A phenylalanine, set in a strand beside a valine and another phenylalanine, gives a greasy centre to one face of a CHY-type domain-containing protein from Saprolegniaceae. That face is the target of an antibody Fv. All the structures and changes in binding described here are inferred by computation, not observed in experiments.

Target: MCKHILNVQVAFRAPCCKRWFDCTECHFEVSDHPILAAPEMAFACKQCKKCFRKILSNFTLDDTVCPHCDNNFAIPAVVPD

Starting design: VH: QVQLVQSGAEVKKPGSSVKVSCKASGGSLYEFGVSWVRQAPGQGLEWMGWIFLSVEKTNYAQKFQGRVIITADESSNTAYMELNSLKSEDTAVYYCAKDWDDFLILPFGSSSTSMDIWGQGTMVTVSS VL: DIVLTQTPLSLPVSLGDQASISCRSSQSVVDLRGNDLFHWYLQKPGQSPKLLIYKASNRASGVPDRFSGSGSGTDFTLKISRVEAEDLGVYFCSQLDRKLLITFGAGTKLELK

A model of the two together, with the target as the first chain:
Amino acid sequence: MCKHILNVQVAFRAPCCKRWFDCTECHFEVSDHPILAAPEMAFACKQCKKCFRKILSNFTLDDTVCPHCDNNFAIPAVVPD
Amino acid sequence: QVQLVQSGAEVKKPGSSVKVSCKASGGSLYEFGVSWVRQAPGQGLEWMGWIFLSVEKTNYAQKFQGRVIITADESSNTAYMELNSLKSEDTAVYYCAKDWDDFLILPFGSSSTSMDIWGQGTMVTVSS
Amino acid sequence: DIVLTQTPLSLPVSLGDQASISCRSSQSVVDLRGNDLFHWYLQKPGQSPKLLIYKASNRASGVPDRFSGSGSGTDFTLKISRVEAEDLGVYFCSQLDRKLLITFGAGTKLELK
């Protein structure tokens, strides 16, 4: 479970190491390399558990919902004290 | 620490093109984006566009769409800004800046800043 | 399409004064975590701009704590609790729009009376 964002809504699969992470800090804490994005990346919705892909070159701040269940990723983060 | 070093000053004639380079050291251009910002003498800052190689994304400000080409070369770790059809009002200092924001890796990043490291600037003078 | 309106455009001060600079945006833009995608930069005479405050209220590395950013949504304020000579220059606000395009405000020149 991510300790940086308690209410994380979506995970990503890091292209650099092929592992799943809830946030970039989670990757930083366990990796010997910087995070590296790719033109297309895989994501997993925390609500419905389904995976989906996005082409990041087309990404805007309006890409905020799961394509399968409409879970809203754009919610205020709950961070630990 | 990342550093950005730009090519030297240029004097150009109207109607020509200029291509300014921005060489990164202390980090790879695949790890961050590069923004280009210009400043005419005595004027404010104008954002021109950015490139982020790892996601193959280039954005341009509407004012420069069609005249600006922003590229990068992985092997030399260098970004470039080319401005075509130069006019006298294009006389300015041109800056490159390191740019990275969590929204490029979606809603789960938490540590990004915006234009936190800047090159020294490149004066481009357009005169007849 | 974002318009940023800075006030004042010129701010004469004496050293040791408090200073306050305002920036109003034509629209609110937040990241997917609810952070305002709004930043402050300082350009000292003859230098490149430097990041001062990111995401409305976070001081960049090496920025003294006499600088503070506040506000949310469309109204943002930069305050300097005691102006020092090294603080003189032009302050720019900046915002990222929803299509990932960047806009700068016109700038506020902080200068001695």
């Amino acid at each position: 479970m991510c300790k940086h964002i308690l209410n994380v809504q979506v995970a990503f699969r890091a292209p650099c190491c092929k592992r799943w992470f809830d946030c970039t800090e989670c990757h930083f804490e366990v990796s010997d390399h910087p995070i590296l994005a790719a033109p297309e990346m895989a994501f997993a919705c925390k609500q419905c558990k389904k995976c989906f892909r996005k082409i990041l070159s087309n990404f805007t701040l309006d890409d905020t919902v799961c394509p399968h269940c409409d879970n809203n990723f754009a919610i205020p983060a709950v961070v630990p004290d | 620490q990342v550093q950005l070093v730009q090519s030297g000053a240029e004097v150009k004639k109207p109607g020509s093109s200029v291509k300014v380079s921005c060489k990164a050291s202390g980090g790879s251009l695949y790890e961050f984006g590069v923004s280009w910002v210009r400043q005419a003498p005595g004027q404010g800052l104008e954002w021109m566009g950015w490139i982020f190689l790892s996601v193959e994304k280039t954005n341009y400000a509407q004012k420069f769409q069609g005249r600006v080409i922003i590229t990068a070369d992985e092997s030399s770790n260098t970004a470039y800004m080319e401005l075509n059809s130069l006019k006298s009002e294009d006389t300015a200092v041109y800056y490159c800046a390191k740019d990275w924001d969590d929204f490029l890796i979606l809603p789960f990043g938490s540590s990004s800043t915006s234009m936190d490291i800047w090159g020294q600037g490149t004066m481009v003078t357009v005169s007849s | 399409d974002i318009v940023l309106t800075q006030t004042p455009l010129s701010l004469p001060v004496s050293l040791g004064d408090q200073a306050s600079i305002s920036c109003r945006s034509s629209q609110s833009v937040v990241d997917l975590r609810g952070n305002d995608l709004f930043h402050w930069y300082l350009q000292k005479p003859g230098q490149s701009p430097k990041l001062l405050i990111y995401k409305a209220s976070n001081r960049a590395s090496g920025v003294p704590d006499r600088f503070s950013g506040s506000g949310s949504g469309t109204d943002f304020t930069l305050k300097i609790s005691r102006v020092e000579a090294e603080d003189l220059g032009v302050y720019f606000c900046s915002q990222l729009d929803r299509k990932l395009l960047i806009t700068f405000g016109a700038g506020t020149k902080l200068e001695l009376k």

Binder residues and mutations are labelled HC (heavy chain) or LC (light chain), and unlabelled residues belong to the target. Numbering runs sequentially along each chain and follows no antibody scheme.

At the start, HC Phe108 in CDR-H3 rests against the central Phe12 and its neighbours Val10 and Phe43. CDR-H2 meets the loops around Ala37 and Ser57, while the light chain reaches Ile5, Leu61, Asp62, Ala74 and Ala77. Each new design is made from the best design so far and compared with it.

The first design combines HC S54D and HC I105Y. The serine grazes Ala37, Ala38 and Pro39, and the isoleucine lies against Thr24. Predicted binding is greatly reduced, and the starting design stays. The variant has no reliable modelled position on the target. Tyrosine may be too bulky here, but the two mutations cannot be separated.

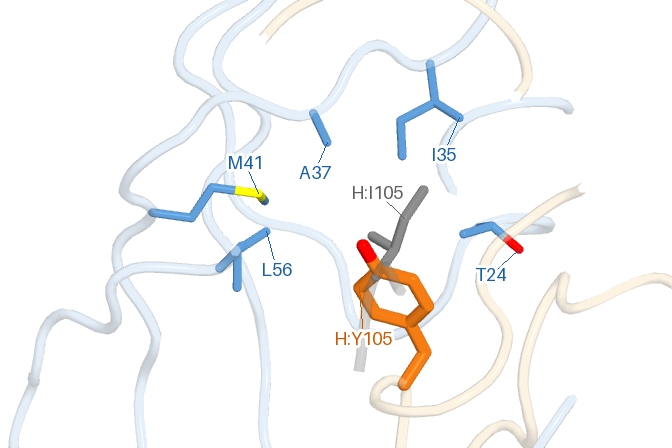
HC I105Y, laid onto the earlier pose near Thr24, Ile35 and Met41, with the old side chain gray, the new one orange and target residues blue. In every panel, a dashed line is a polar contact in that particular model; a bond that most other predictions lack is treated as absent in the text.

Next come HC L104F and LC L100A. The heavy-chain leucine only brushes Leu56, whereas the light-chain one sits against Leu61. Computed binding goes down sharply, again without a trustworthy pose. Added bulk at one site or lost hydrophobic surface at the other could be responsible.

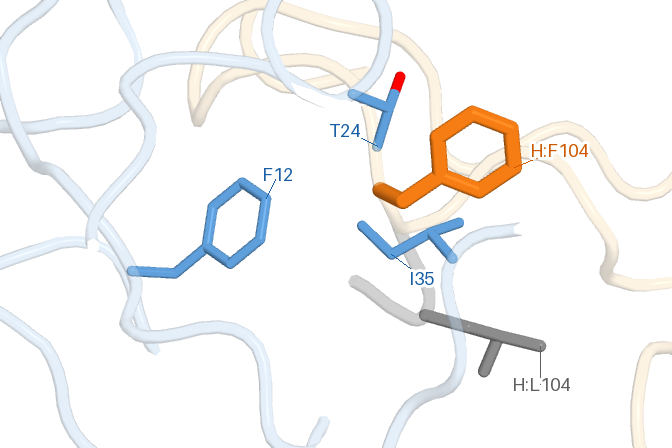
HC L104F, laid onto the earlier pose near Phe12, Thr24 and Ile35.

HC S54D returns, now with HC P107L. The serine lightly touches the Ala37 loop, and the proline has no lasting contact. Predicted affinity rises greatly, and this becomes the best design so far. HC Asp54 and the existing HC Asp102 both hydrogen-bond to the Ala37 backbone, while HC Leu107 meets Phe59. HC Leu104 now nestles among Phe12, Ile35, Ala37 and Met41. Removing proline may let CDR-H3 settle differently, although the credit belongs to the pair. Since aspartate is accommodated here, HC I105Y becomes the likelier culprit in the first design.

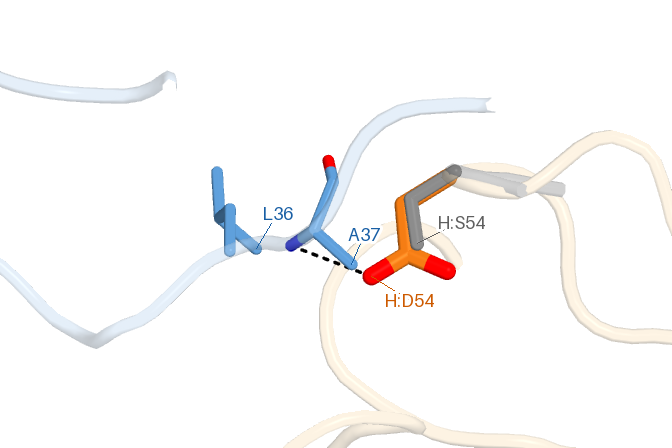
HC S54D beside Leu36 and Ala37.

HC F103Y and HC L104T alter adjacent residues. The phenylalanine contacts Leu56 and Phe59, and the leucine occupies its newfound hydrophobic pocket. Predicted binding is much reduced. HC Tyr103 gains a hydrogen bond to the Phe59 backbone, but HC Thr104 retains only Phe12, and HC Val55 and HC Asp102 lose their hold on Ala37. A small, polar threonine probably fills the pocket poorly.

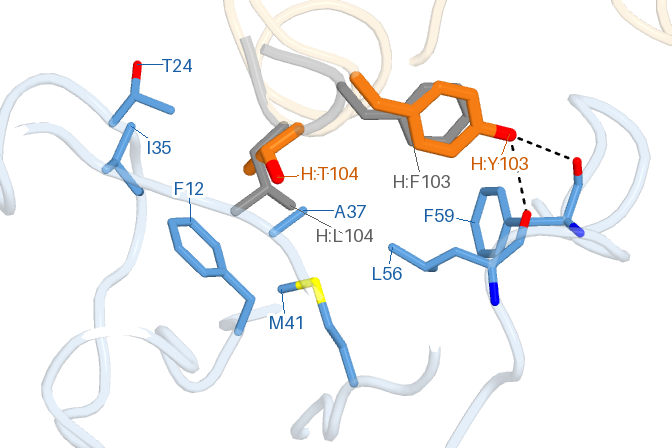
HC L104T and HC F103Y amid Phe12, Ile35, Met41, Leu56 and Phe59.

HC D54L replaces an aspartate bonded to the Ala37 backbone, and HC L104F replaces the pocket leucine. Predicted affinity falls steeply, and the binder cannot be placed with confidence. A leucine side chain cannot make the aspartate's hydrogen bond, and phenylalanine may overfill the pocket.

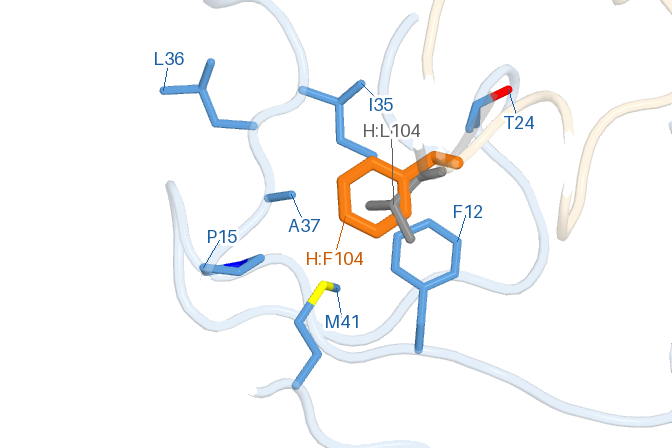
HC L104F among Phe12, Ile35, Ala37 and Met41.

The following design pairs HC L104K, in the same pocket, with LC L100I, at the leucine touching Leu61. Computed binding drops a long way, and no dependable pose emerges. Burying lysine's charge among nonpolar side chains would be costly, though isoleucine's different branching may also contribute.

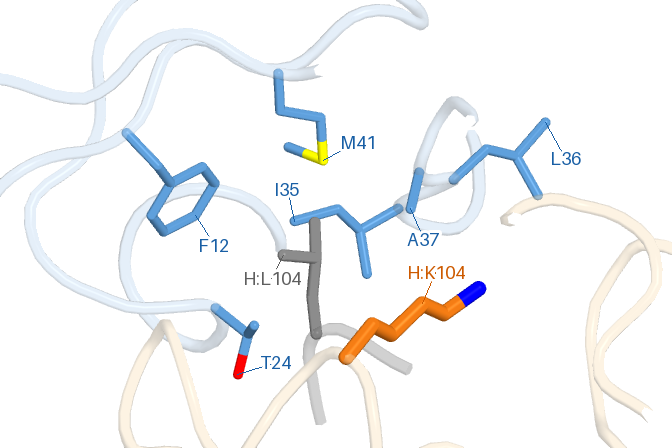
HC L104K with Phe12, Ile35, Ala37 and Met41.

In HC D102N with HC L107Y, the outgoing aspartate touches Ile35 and Leu36 and bonds to the Ala37 backbone, while the outgoing leucine touches Phe59. Predicted binding is reduced. HC Tyr107 keeps Phe59 and adds a hydrogen bond to the Asp63 backbone. HC Asn102 bonds instead to the Ile35 backbone, and HC Asp54 and HC Val55 lose contacts at Ala37. Loosening that loop appears to outweigh the new bonds.

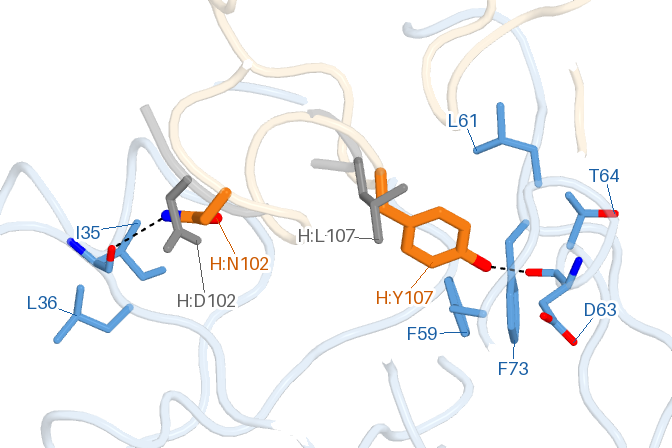
HC L107Y and HC D102N with Ile35, Leu36, Phe59 and Asp63.

HC T58I and HC S110G change two residues with no persistent target contact in the best design so far. Predicted binding is improved, and both are carried forward. HC Ile58 remains away from the target, HC Gly110 skims Thr24 and Glu25, and the backbone of HC Gly109 hydrogen-bonds to Thr24. Glycine's flexibility may let the loop approach, although an indirect effect of the isoleucine is possible.

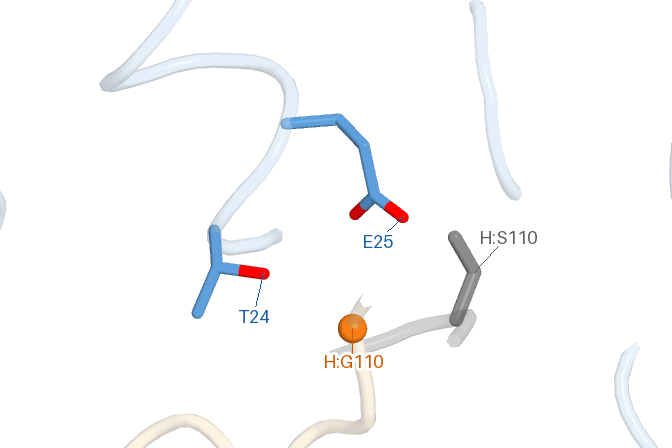
HC S110G next to Thr24 and Glu25.

HC S111D is then combined with LC R98K. The serine makes no stable contact, while the arginine lies against Leu61 and shares a backbone-to-backbone hydrogen bond with it. Computed binding goes up, making this the best design so far. LC Lys98 preserves both interactions and also touches Asp62, whose charge complements its own. HC Asp111 merely brushes Glu25. Elsewhere, HC Lys57 bonds to the Leu56 backbone and HC Ile105 reaches Phe28, while the HC Gly109 bond disappears. The gain may come from a small resettling of the whole interface.

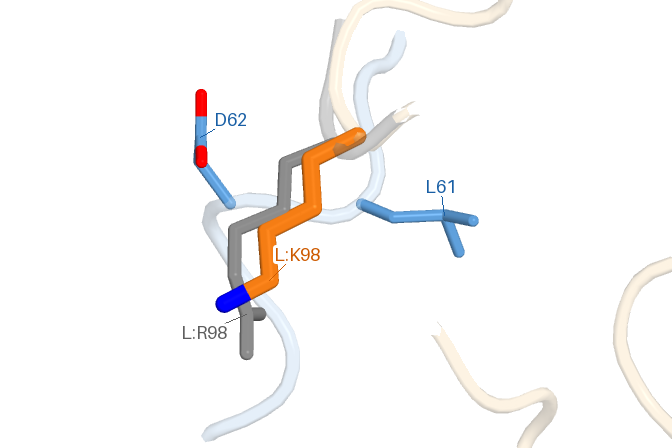
LC R98K beside Leu61 and Asp62.

HC D102G removes the side chain that grips the Ile35 to Ala37 stretch, and HC G110N adds one where glycine skims Thr24 and Glu25. Predicted affinity falls. HC Asn110 touches Ile5 and hydrogen-bonds to Glu25, but HC Gly102 no longer engages the target, and LC Arg33 loses its salt bridge to Glu25. The new contacts seem insufficient to repay these losses.

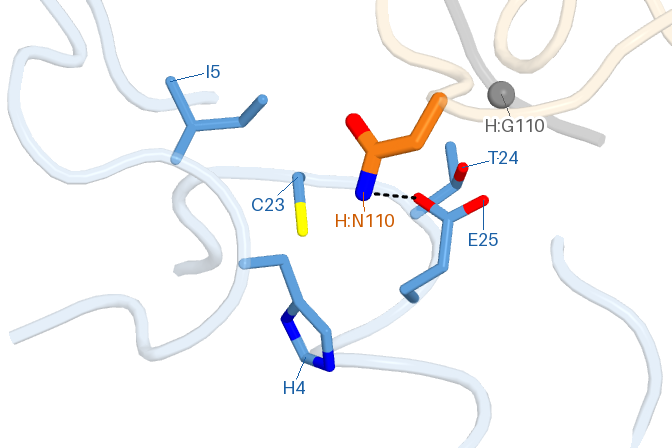
HC G110N near Ile5, Thr24 and Glu25.

Another design takes HC E56N, at a glutamate resting on Pro39, together with HC D102I, at the aspartate bonded to Ala37. Computed binding goes down markedly. HC Asn56 only grazes Pro39 and Ser57, HC Ile102 makes no lasting contact, and HC Asp54 loses its Ala37 bond. As with the earlier replacements of HC Asp102, the hold on this loop weakens, suggesting that the carboxylate helps organise it.

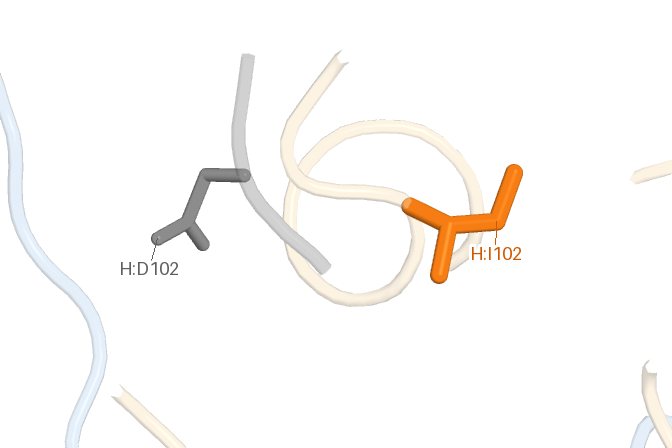
HC D102I, with the old binder laid onto the new pose and no target residue close enough to draw.

LC D31E lengthens an aspartate that just reaches Ala74, and LC L100V shortens the leucine lying across Thr60 and Leu61. Predicted binding is strongly reduced. LC Glu31 is out of contact, and LC Val100 keeps Thr60 but loses Leu61. Like alanine and isoleucine before it, valine may lack the reach or shape this position needs.

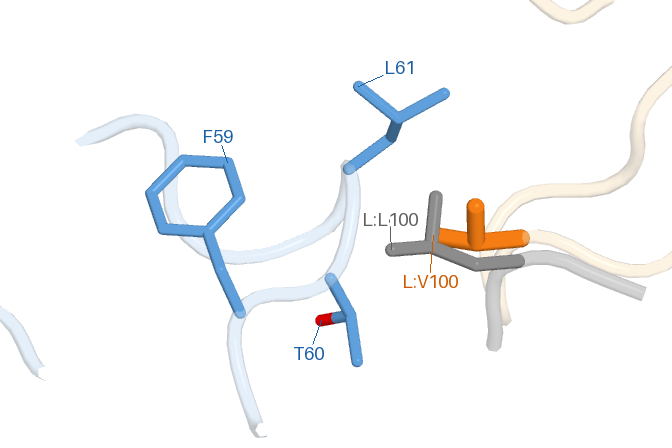
LC L100V with Phe59, Thr60 and Leu61.

HC Y30K and HC L104N put polar side chains in place of a tyrosine touching Leu36 and the pocket leucine. Predicted affinity falls considerably. HC Lys30 leaves Leu36, and HC Asn104 keeps only Met41. Asparagine is close to leucine in size, so its polarity is the likely difficulty in the pocket.

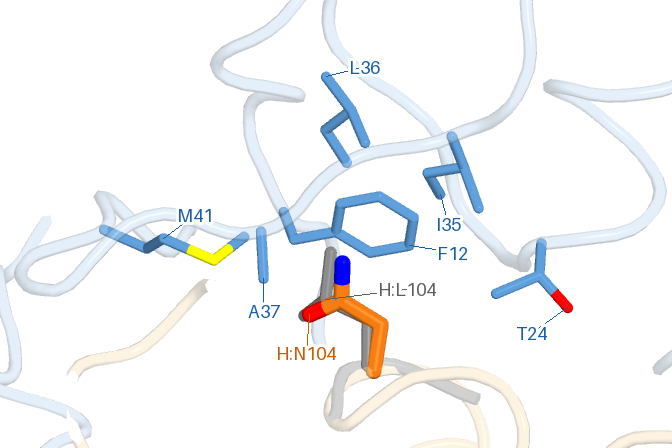
HC L104N among Phe12, Ile35, Ala37 and Met41.

HC L104V changes the pocket leucine more conservatively, alongside LC D97Q at an aspartate on the fringe of Leu61. Computed binding goes down, though less than in the other designs altering HC Leu104. HC Val104 retains the same partners, and LC Gln97 remains peripheral, but HC Lys57 loses its Leu56 bond and HC Ile105 leaves Phe28. Valine probably has suitable chemistry but too little volume.

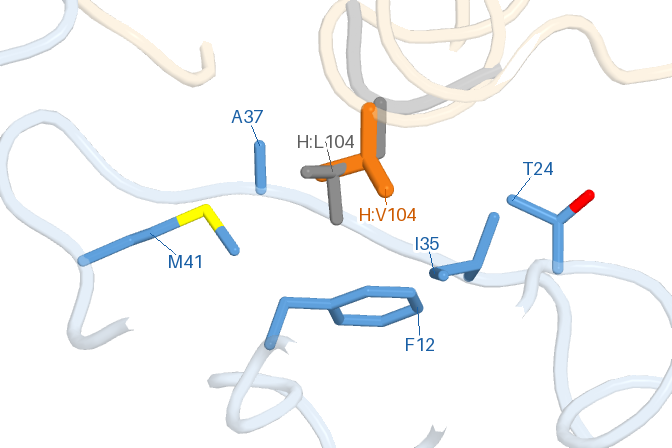
HC L104V with Phe12, Ile35, Ala37 and Met41.

With HC E31W and LC L100M, the residues replaced are a glutamate against Leu36 and the leucine on Thr60 and Leu61. Predicted binding is essentially unchanged, and neither mutation is adopted. HC Trp31 contacts Pro34 instead, while LC Met100 keeps both partners. Methionine, long and unbranched, seems able to stand in for leucine, although offsetting effects cannot be excluded.

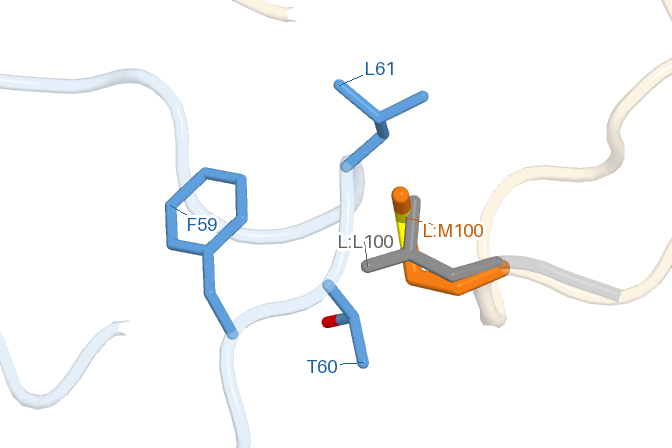
LC L100M alongside Phe59, Thr60 and Leu61.

HC E56F and LC L37W introduce aromatic rings where glutamate rests on Pro39 and leucine scarcely reaches Leu61. There is a large fall in predicted affinity. Both rings contact those same partners, yet HC Lys57 loses its Leu56 bond, HC Ile105 leaves Phe28 and LC Arg33 loses its packing against Ala77. The bulk may displace the binder, but the local contacts do not explain the size of the drop.

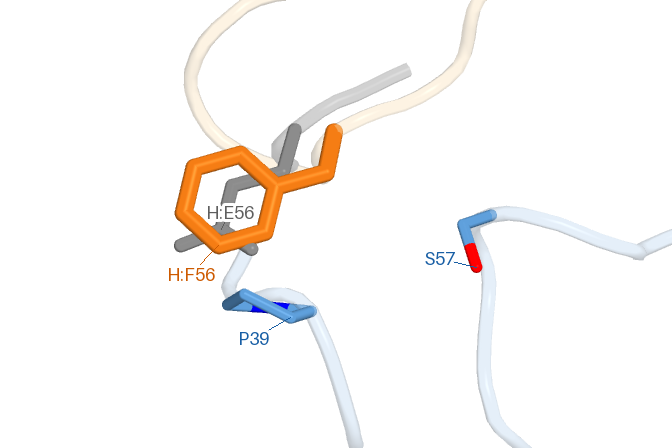
HC E56F near Pro39 and Ser57.

HC Y30F strips the hydroxyl from the tyrosine on Leu36, and LC L96K replaces a leucine marginally touching Leu61. Computed binding goes far down. HC Phe30 now only grazes Leu36, LC Lys96 has no steady partner, and HC Asp54 and HC Lys57 lose their bonds to Ala37 and Leu56. Such widespread changes suggest that one or both original residues support the shape of the binding loops.

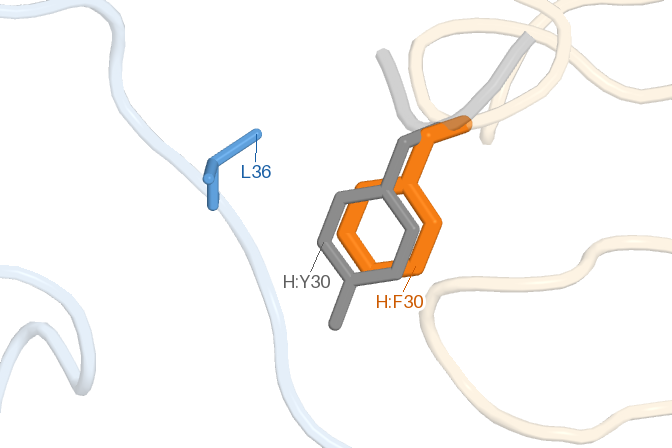
HC Y30F beside Leu36.

HC E56S shortens the glutamate on Pro39, while LC L32K puts a charge on the leucine contacting Thr64, Phe73 and Ala74. Predicted binding is greatly reduced. HC Ser56 loses Pro39 and just brushes Ser57, and LC Lys32 keeps only a faint touch on Phe73. Serine is probably too short, and lysine poorly suited to this largely nonpolar patch.

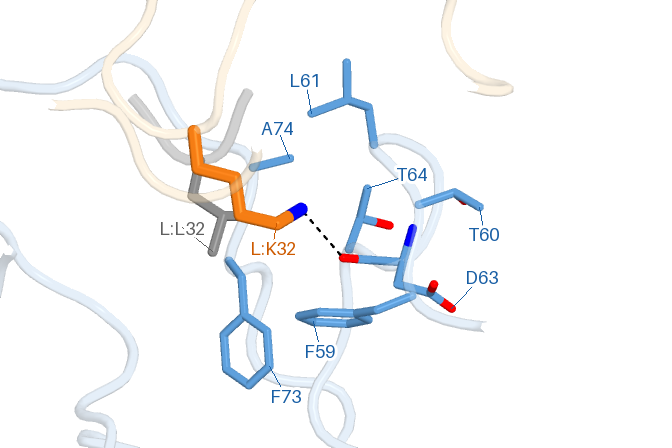
LC L32K with Thr64, Phe73 and Ala74.

The best design overall is the ninth, carrying HC S54D, HC T58I, HC P107L, HC S110G, HC S111D and LC R98K. Its interface is modelled with confidence, and its predicted binding is greatly improved over the start.

Final design: VH: QVQLVQSGAEVKKPGSSVKVSCKASGGSLYEFGVSWVRQAPGQGLEWMGWIFLDVEKINYAQKFQGRVIITADESSNTAYMELNSLKSEDTAVYYCAKDWDDFLILLFGGDSTSMDIWGQGTMVTVSS VL: DIVLTQTPLSLPVSLGDQASISCRSSQSVVDLRGNDLFHWYLQKPGQSPKLLIYKASNRASGVPDRFSGSGSGTDFTLKISRVEAEDLGVYFCSQLDKKLLITFGAGTKLELK

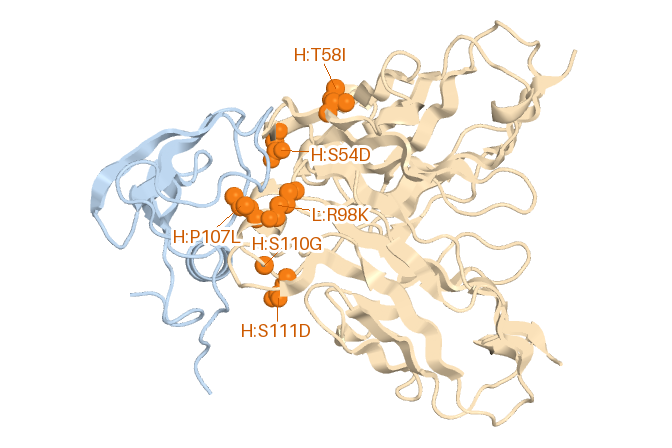
The whole final complex, with the target pale blue, the binder pale orange and side chains that differ from the start as orange spheres.

Because mutations came in pairs, preferences at single positions remain inferences. For this target, the predictions favor a hydrophobic CDR-H3: HC Leu104 among Phe12, Ile35, Ala37 and Met41, HC Phe108 against Val10, Phe12 and Phe43, HC Ile105 by Thr24 and Phe28, and HC Phe103 and HC Leu107 on Phe59. Around this core they favor side chains that bond to the target's backbone, with HC Asp54 and HC Asp102 at Ala37 and HC Lys57 along Leu56, Ser57 and Phe59. HC Tyr30 and HC Glu56 are best kept against Leu36 and Pro39.

On the light chain, the predictions favor LC Leu32 on the Phe73 patch, positive side chains at LC 33 and LC 98 near Glu25 and Asp62, and leucine or methionine at LC 100. They weigh against polar, charged, smaller or aromatic replacements for HC Leu104, short or beta-branched residues at LC 100, and new peripheral contacts gained at the expense of the hold on Ala37.